Q: How does a binder cover a largely greasy helical surface while satisfying the polar and charged groups among its leucines and methionines? That is the problem at this site on the carbohydrate diacid regulator from Eubacteriales.

Target sequence: MGVKDQARSFKEAQVSLEVGKVFDTEKTIVRYDNLGIARLIYQLPTTLCEMFLREVFIKGSIDSLDKETLFTIQKFFENNLNVSETSRKLFVHRNTLVYRLEKIKKLTGLDLREFDHAIVFKVALMVKKYLTANPVKY

Starting minibinder: DDDEEEEEFMLLLLALLKWILRRVRRMARRRRKKDSKVAREMLPWLRNVRRFFRKKKDDSDAAKRILRVAREIIDILEEILDDDDDQ

This is the structural model for those sequences.
């Protein structure tokens, strides 16, 4: 079904763009020198990628995160995991941001306010971007 | 060269390697047969990571930590696979 396949491809492009914004997609694509290290992450075996994503998201799937939540995560990373700055940039009350972070924690088991958890989540977003950009790796 | 972005990628890689190390240590304790297949798939990639940073000759703390964690993972994976082959 061509319409169904087109809708899936559009969704995957949107997720890829959102992850790219976290890493500044233009910088990632244009900075060929940095592709050496990023290339190592993107060369993960598919089995390891799937295992990693499954174990990181044991309470849910990254696909269950809506666009608002992903945008919240992006802004949280851009503001150095700072709740006050992020709530200001999102134009929401601090309690709203904390609620969104707790929602993420319930879905993923990761508290993005903890540096190690946030880094693992960021790696999971990169791995997901790579898997969706390489259709042969269904 | 953008040192901040390179360091960010190295921190991401290091976090991934630490996760892999915890996973591999769990595999070494449990020794499930399906984990041996995963170990065989991991090993070439980890050897590539080690090779990359050896060629890079980067003296940074992040690069040294990456090499150290990668070597520990490789040692454990080789032990898992040696036990699987021994009997």
């Amino acid at each position: 079904m061509g319409v169904k396949d087109q809708a899936r491809s559009f969704k995957e492009a949107q997720v890829s763009l959102e992850v790219g914004k976290v890493f500044d997609t233009e910088k990632t694509i244009v900075r060929y020198d940095n592709l050496g290290i990023a290339r190592l992450i993107y060369q993960l075996p598919t089995t390891l990628c799937e295992m990693f994503l499954r174990e990181v998201f044991i309470k849910g799937s990254i696909d269950s995160l809506d666009k608002e939540t992903l945008f919240t995560i992006q802004k949280f990373f851009e503001n150095n995991l700072n709740v006050s700055e992020t709530s200001r940039k999102l134009f929401v009350h601090r309690n709203t941001l904390v609620y969104r972070l707790e929602k993420i924690k319930k879905l993923t088991g990761l508290d993005l306010r903890e540096f190690d958890h946030a880094i693992v989540f960021k790696v999971a977003l990169m791995v997901k971007k790579y898997l969706t950009a390489n259709p042969v790796k269904y | 060269d953008d040192d901040e972005e390179e360091e960010e990628f190295m921190l991401l890689l290091l976090a991934l390697l630490k996760w892999i190390l915890r996973r591999v240590r769990r595999m070494a304790r449990r020794r499930r047969k399906k984990d041996s297949k995963v170990a065989r798939e991991m090993l070439p990639w980890l050897r590539n990571v080690r090779r990359f940073f050896r060629k890079k000759k980067d003296d940074s703390d992040a690069a040294k930590r990456i090499l150290r964690v990668a070597r520990e993972i490789i040692d454990i994976l080789e032990e898992i696979l040696d036990d699987d082959d021994d009997q």

A: The starting design uses its first two helices, mixing hydrophobic packing with salt bridges and hydrogen bonds. All the structures and binding effects here are computed, not measured. Each mutant is built on, and compared with, the best so far, called the working design.

Q: Is it correct that binder mutant M42W outperforms the starting design?

A: Correct, it is predicted to bind better and becomes the working design. Methionine on helix 2 touches target L48. Tryptophan spreads across target P45, L48 and M51 and hydrogen-bonds to T47, although binder R23 and V38 lose M51. A broad ring with a hydrogen-bond donor seems to suit this mixed patch.

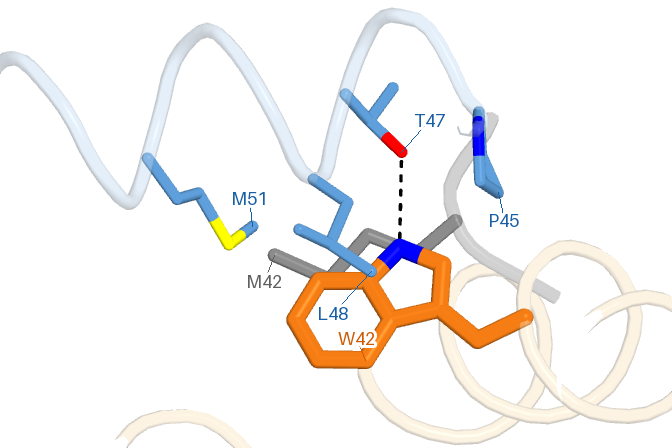
M42W beside target P45, T47, L48 and M51, with the old side chain gray, the new one orange and target residues blue. Here and below, any dashes link polar atoms that lie close in one sampled model; the text goes by what most predictions agree on, which may be fewer bonds.

Q: Does F9E favour binding or disfavour it?

A: Neither, by prediction, so it is set aside. Phenylalanine on helix 1 lies against target Y32, I37, I41 and M126, while glutamate keeps only I37. The ring apparently contributes less than its contacts suggest.

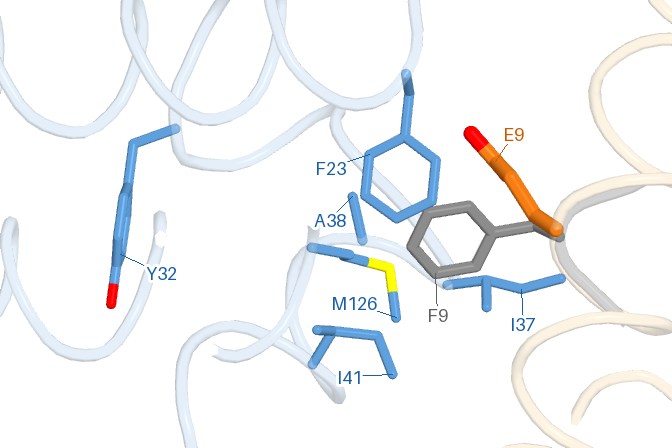
F9E with target Y32, I37, I41 and M126.

Q: True or false: L12M/K37R binds less tightly than the working design?

A: False. It is predicted to bind more tightly, and both mutations are kept. On helix 1, methionine retains leucine's contacts with target K122 and V123 and trades I119 for M126. Binder position 37 makes no lasting contact either way. The flexible methionine may fit better, but neither mutation is tested alone.

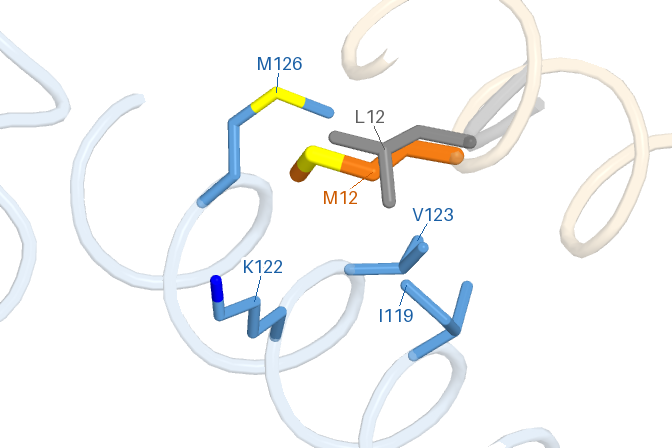
L12M with target I119, K122, V123 and M126.

Q: Good or bad for binding: L11K/A15S?

A: Neither, as modelled, and the pair is dropped. On helix 1, leucine grazes target I119, whereas lysine rests against target F115. Serine, like alanine, only skims target I119 and V120, so it is probably small enough to change little.

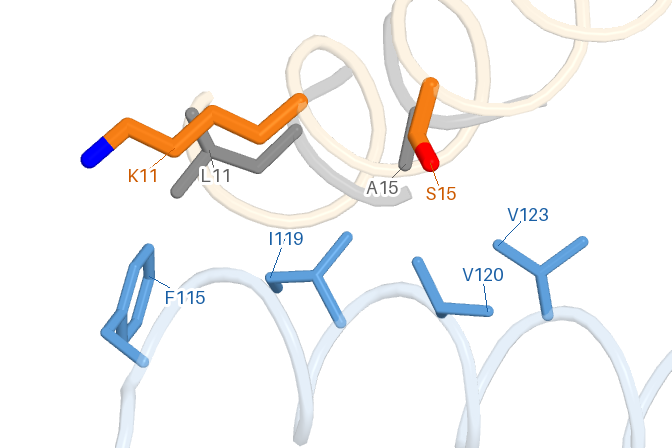
L11K/A15S with target F115, I119, V120 and V123.

Q: Would A15M/R23W leave binding unaffected?

A: No, predicted binding drops, so neither is kept. Methionine presses against target D116 and I119, where alanine only brushes the surface. Further along helix 1, tryptophan keeps arginine's contact with target M51 but forfeits the salt bridge to E55. Crowding, the lost charge pair or both could be responsible.

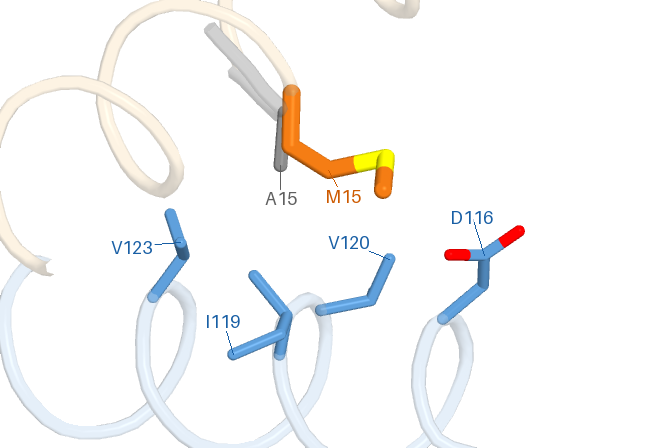
A15M with target D116, I119, V120 and V123.

Q: Should F9L/F52I go into an affinity-maturation round?

A: It is optional, with computed binding unchanged, and is left out. Leucine loses the ring's contacts with target Y32, I37 and I41. On helix 2, isoleucine keeps target L40 but releases G36 and I37. Neither binder ring seems essential.

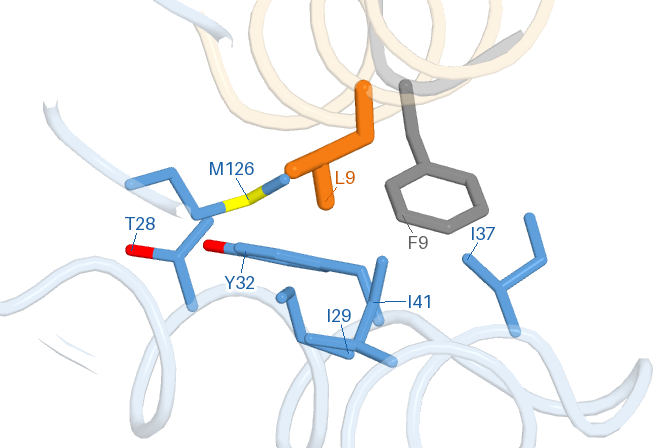
F9L with target Y32, I37, I41 and M126.

Q: Is it fair to say W45Y outperforms the working design?

A: No, the predictions are on par, and tryptophan stays. Both rings on helix 2 hydrogen-bond to the backbone of target L40 and cover Q43, L44 and P45. Tyrosine probably substitutes because it too is an aromatic donor.

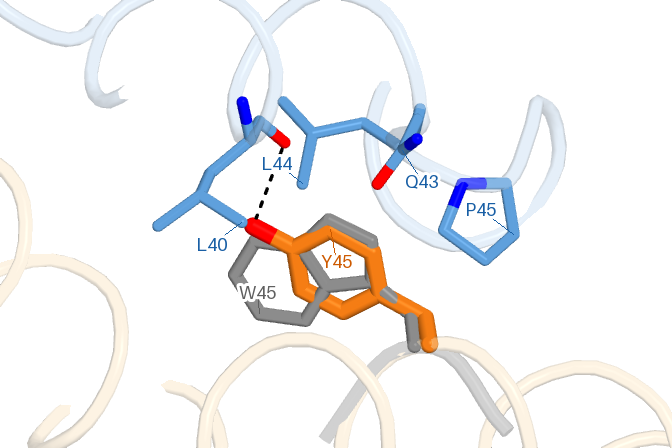
W45Y with target L40, Q43, L44 and P45.

Q: Does V49W/F52Y help binding or hinder it?

A: It hinders predicted binding severely and is rejected. On helix 2, position 49 exchanges a light touch on target L40 for one on R39, and position 52 loses target G36, I37 and L40. The binder shifts, pulling its F9 off its usual partners. Excess bulk is a plausible cause, though the two mutations cannot be separated.

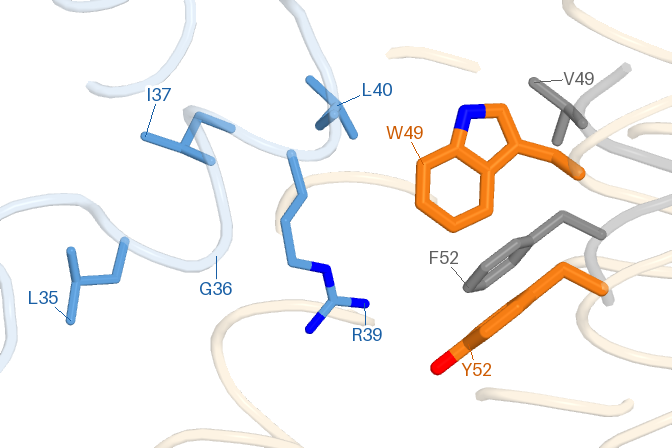
V49W/F52Y with target G36, I37, R39 and L40.

Q: True or false: L11Q/R23K weakens binding?

A: False, modelled binding is roughly equal, and the working design stands. Glutamine, like leucine, only skims the target around I119. Lysine preserves both the packing against target M51 and the salt bridge to E55, suggesting that either long cation serves.

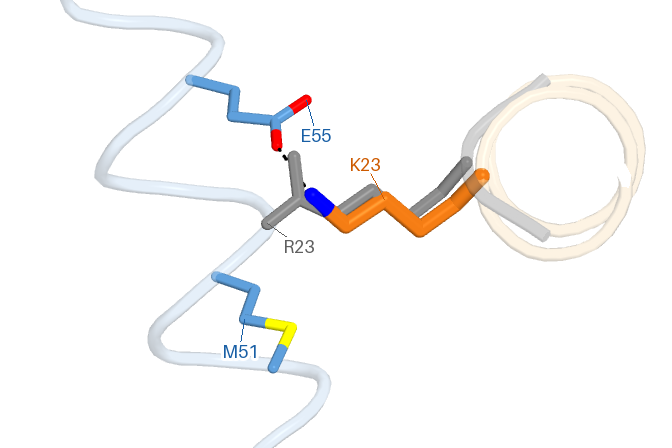
R23K with target M51 and E55.

Q: Is D2Q/I20Y good or bad for binding?

A: Very bad, by prediction, so it is discarded. Binder position 2 has no stable contact before or after, and tyrosine on helix 1 meets target L48 just as isoleucine does. The contacts don't explain the loss, though a larger, more polar ring may fit poorly there.

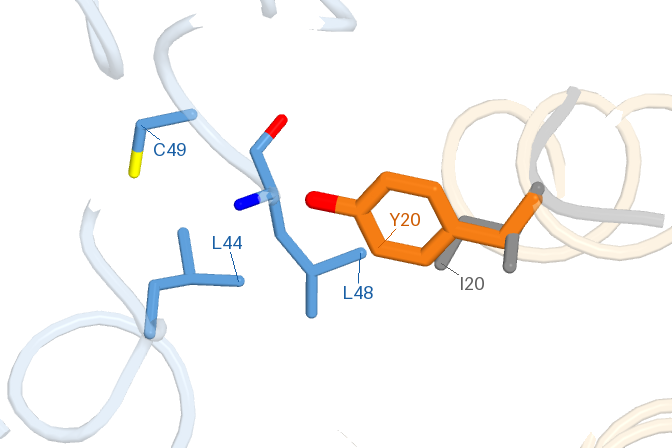
I20Y with target L44, L48 and C49.

Q: Is it true that L16D/F52H makes no difference?

A: No, predicted binding falls sharply, and the pair is rejected. Binder L16 on helix 1 normally meets target F52 and V123, while the binder's own F52 covers target G36, I37 and L40. The mutant cannot be placed reliably, so its contacts are unknown. Burying aspartate's charge among hydrophobic residues is a likely penalty, but histidine may contribute.

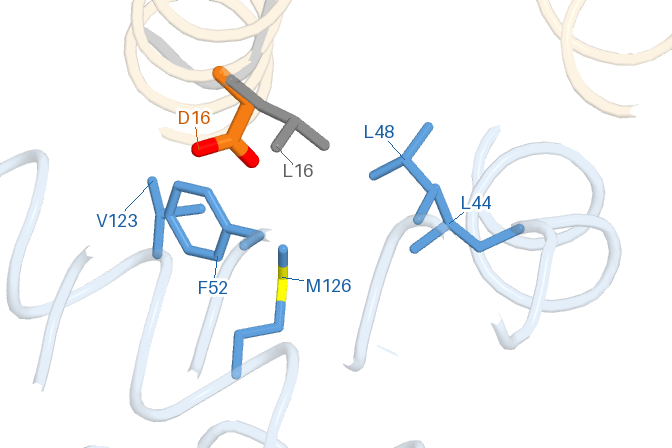
L16D, laid onto the earlier design's pose, with target L44, L48, F52 and V123.

Q: Does A62V belong in an affinity-maturation round?

A: It is optional, since binding is expected to stay level, and it is not adopted. This position is on helix 3, where neither side chain holds a contact with the target.

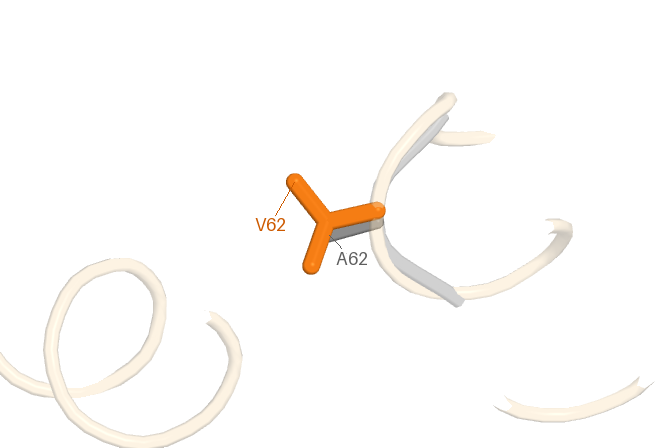
A62V, with no target residue close enough to draw.

Q: Is it correct that F9Y/E41K beats the working design?

A: No, it is computed to be on par and is not kept. Tyrosine retains target I37 while exchanging Y32 and I41 for F23 and A38. On helix 2, lysine loses glutamate's hydrogen bond to target T47 and only brushes P45 and T47. That bond may be dispensable, unless the changes offset each other.

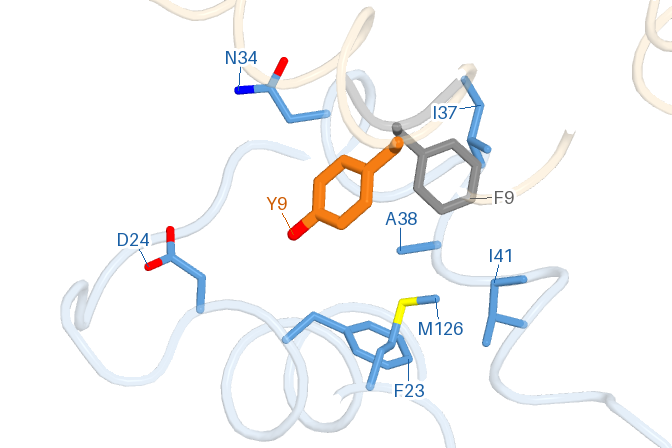
F9Y with target F23, I37, A38 and I41.

Q: Is binding favoured or disfavoured by F9N/F52L?

A: Neither, the prediction suggests, so nothing changes. Asparagine keeps only target I37, and leucine holds target I37 and L40 while losing G36. Binder position 9 again looks permissive, and an aliphatic group seems sufficient at 52.

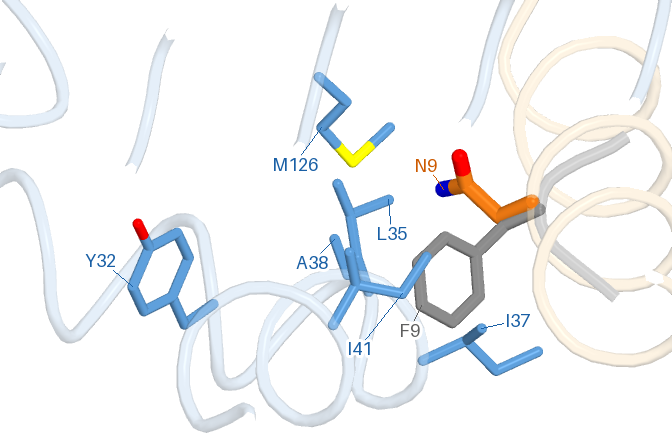
F9N with target Y32, I37 and I41.

Q: True or false: W19F/W45I binds less tightly?

A: True, far less tightly as modelled, and it is dropped. Phenylalanine on helix 1 keeps target M51, F52 and E55 and adds L48, but loses the hydrogen bond to E55. Isoleucine gives up target L44 and the bond to the L40 backbone. Binder E41 and W42 also lose their bonds to target T47. The loss of these polar anchors may explain the fall, but this pair cannot assign blame.

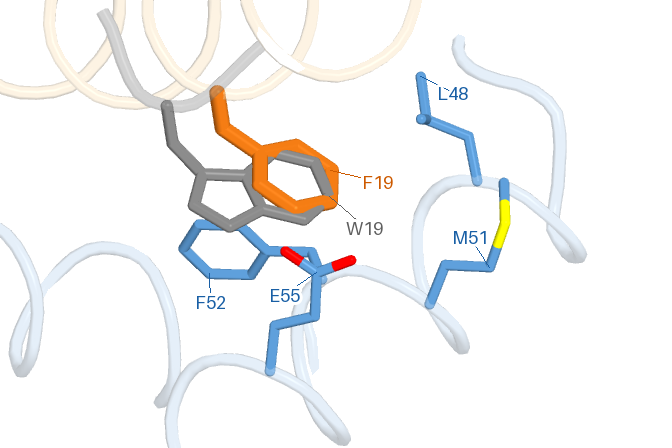
W19F with target L48, M51, F52 and E55.

Q: Good or bad: F9E/W19F?

A: Good. Predicted binding improves, and both enter the working design. Glutamate keeps target Y32 and I37 but loses I41. Binder F19 gives up target M51 and the E55 hydrogen bond, stays against F52 and E55, and reaches V56 and V120.

Since F9E alone is neutral in an earlier background, the smaller ring settling among those valines is the likelier source of the gain. That also casts suspicion on W45I in the previous mutant.

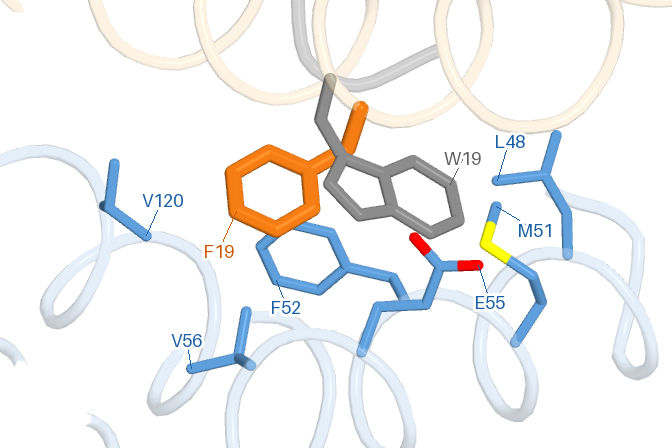
W19F with target M51, F52, E55, V56 and V120.

Q: Would P44A/N48Q leave binding as it is?

A: Yes, essentially, according to the prediction, and it is not carried forward. On helix 2, position 44 has no regular partner either way. Glutamine loses asparagine's hydrogen bond to target Q43 and merely grazes L40 and Q43, so that bond seems to matter little.

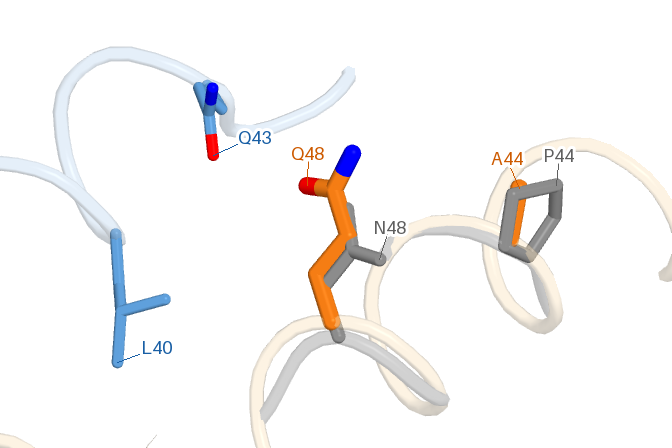
P44A/N48Q with target L40 and Q43.

Q: Should A15V/R50D go forward for affinity maturation?

A: No, it is predicted to undermine binding and is left out. Valine turns alanine's light touch on target V120 into firmer contact, while position 50 on helix 2 has no consistent target contact before or after. Crowding at binder position 15 would fit the serine and methionine results, but the charge reversal could also matter.

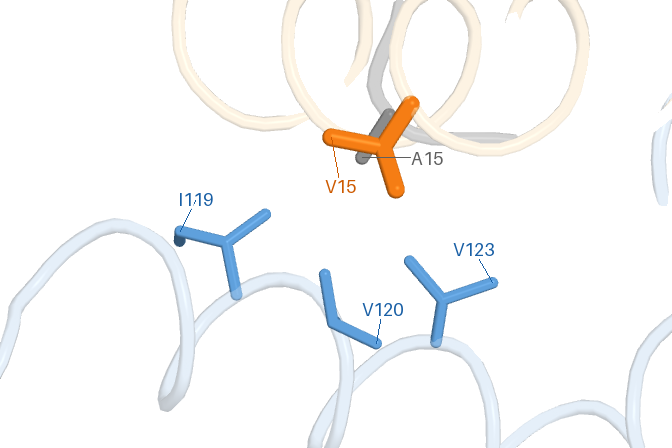
A15V with target I119, V120 and V123.

Q: Which design comes out best overall?

A: The one carrying F9E/L12M/W19F/K37R/M42W. It is predicted to bind far better than the start, with a confidently modelled interface.

Final sequence: DDDEEEEEEMLMLLALLKFILRRVRRMARRRRKKDSRVAREWLPWLRNVRRFFRKKKDDSDAAKRILRVAREIIDILEEILDDDDDQ

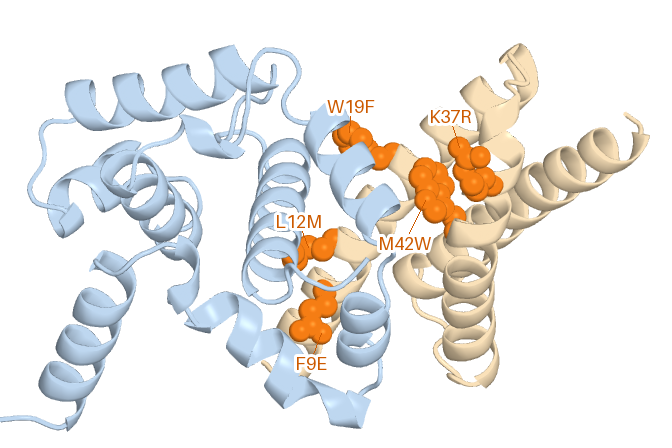
The final complex, with the target pale blue, the binder pale orange and side chains that differ from the start as orange spheres.

Q: What does this target want from a binder?

A: The predictions favour a closely fitted hydrophobic face on helix 1. Binder M12 lies against target V123 and M126, L16 against target L44 and F52, F19 against target V56 and V120, and I20 against target L48. Beside them, arginine or lysine at binder position 23 pairs with target E55.

On helix 2, they favour aromatic hydrogen-bond donors: tryptophan at 42 for target T47, and tryptophan or tyrosine at 45 for the target L40 backbone. Binder position 52 accepts phenylalanine, leucine or isoleucine, and position 9 tolerates widely varied chemistry.

The warnings come from paired mutations and are less certain. The predictions favour keeping binder position 15 small and avoiding charge at 16, bulky rings at 20 and 49, polar rings at 52, and loss of the cation at 23 or the aromatic donor at 45.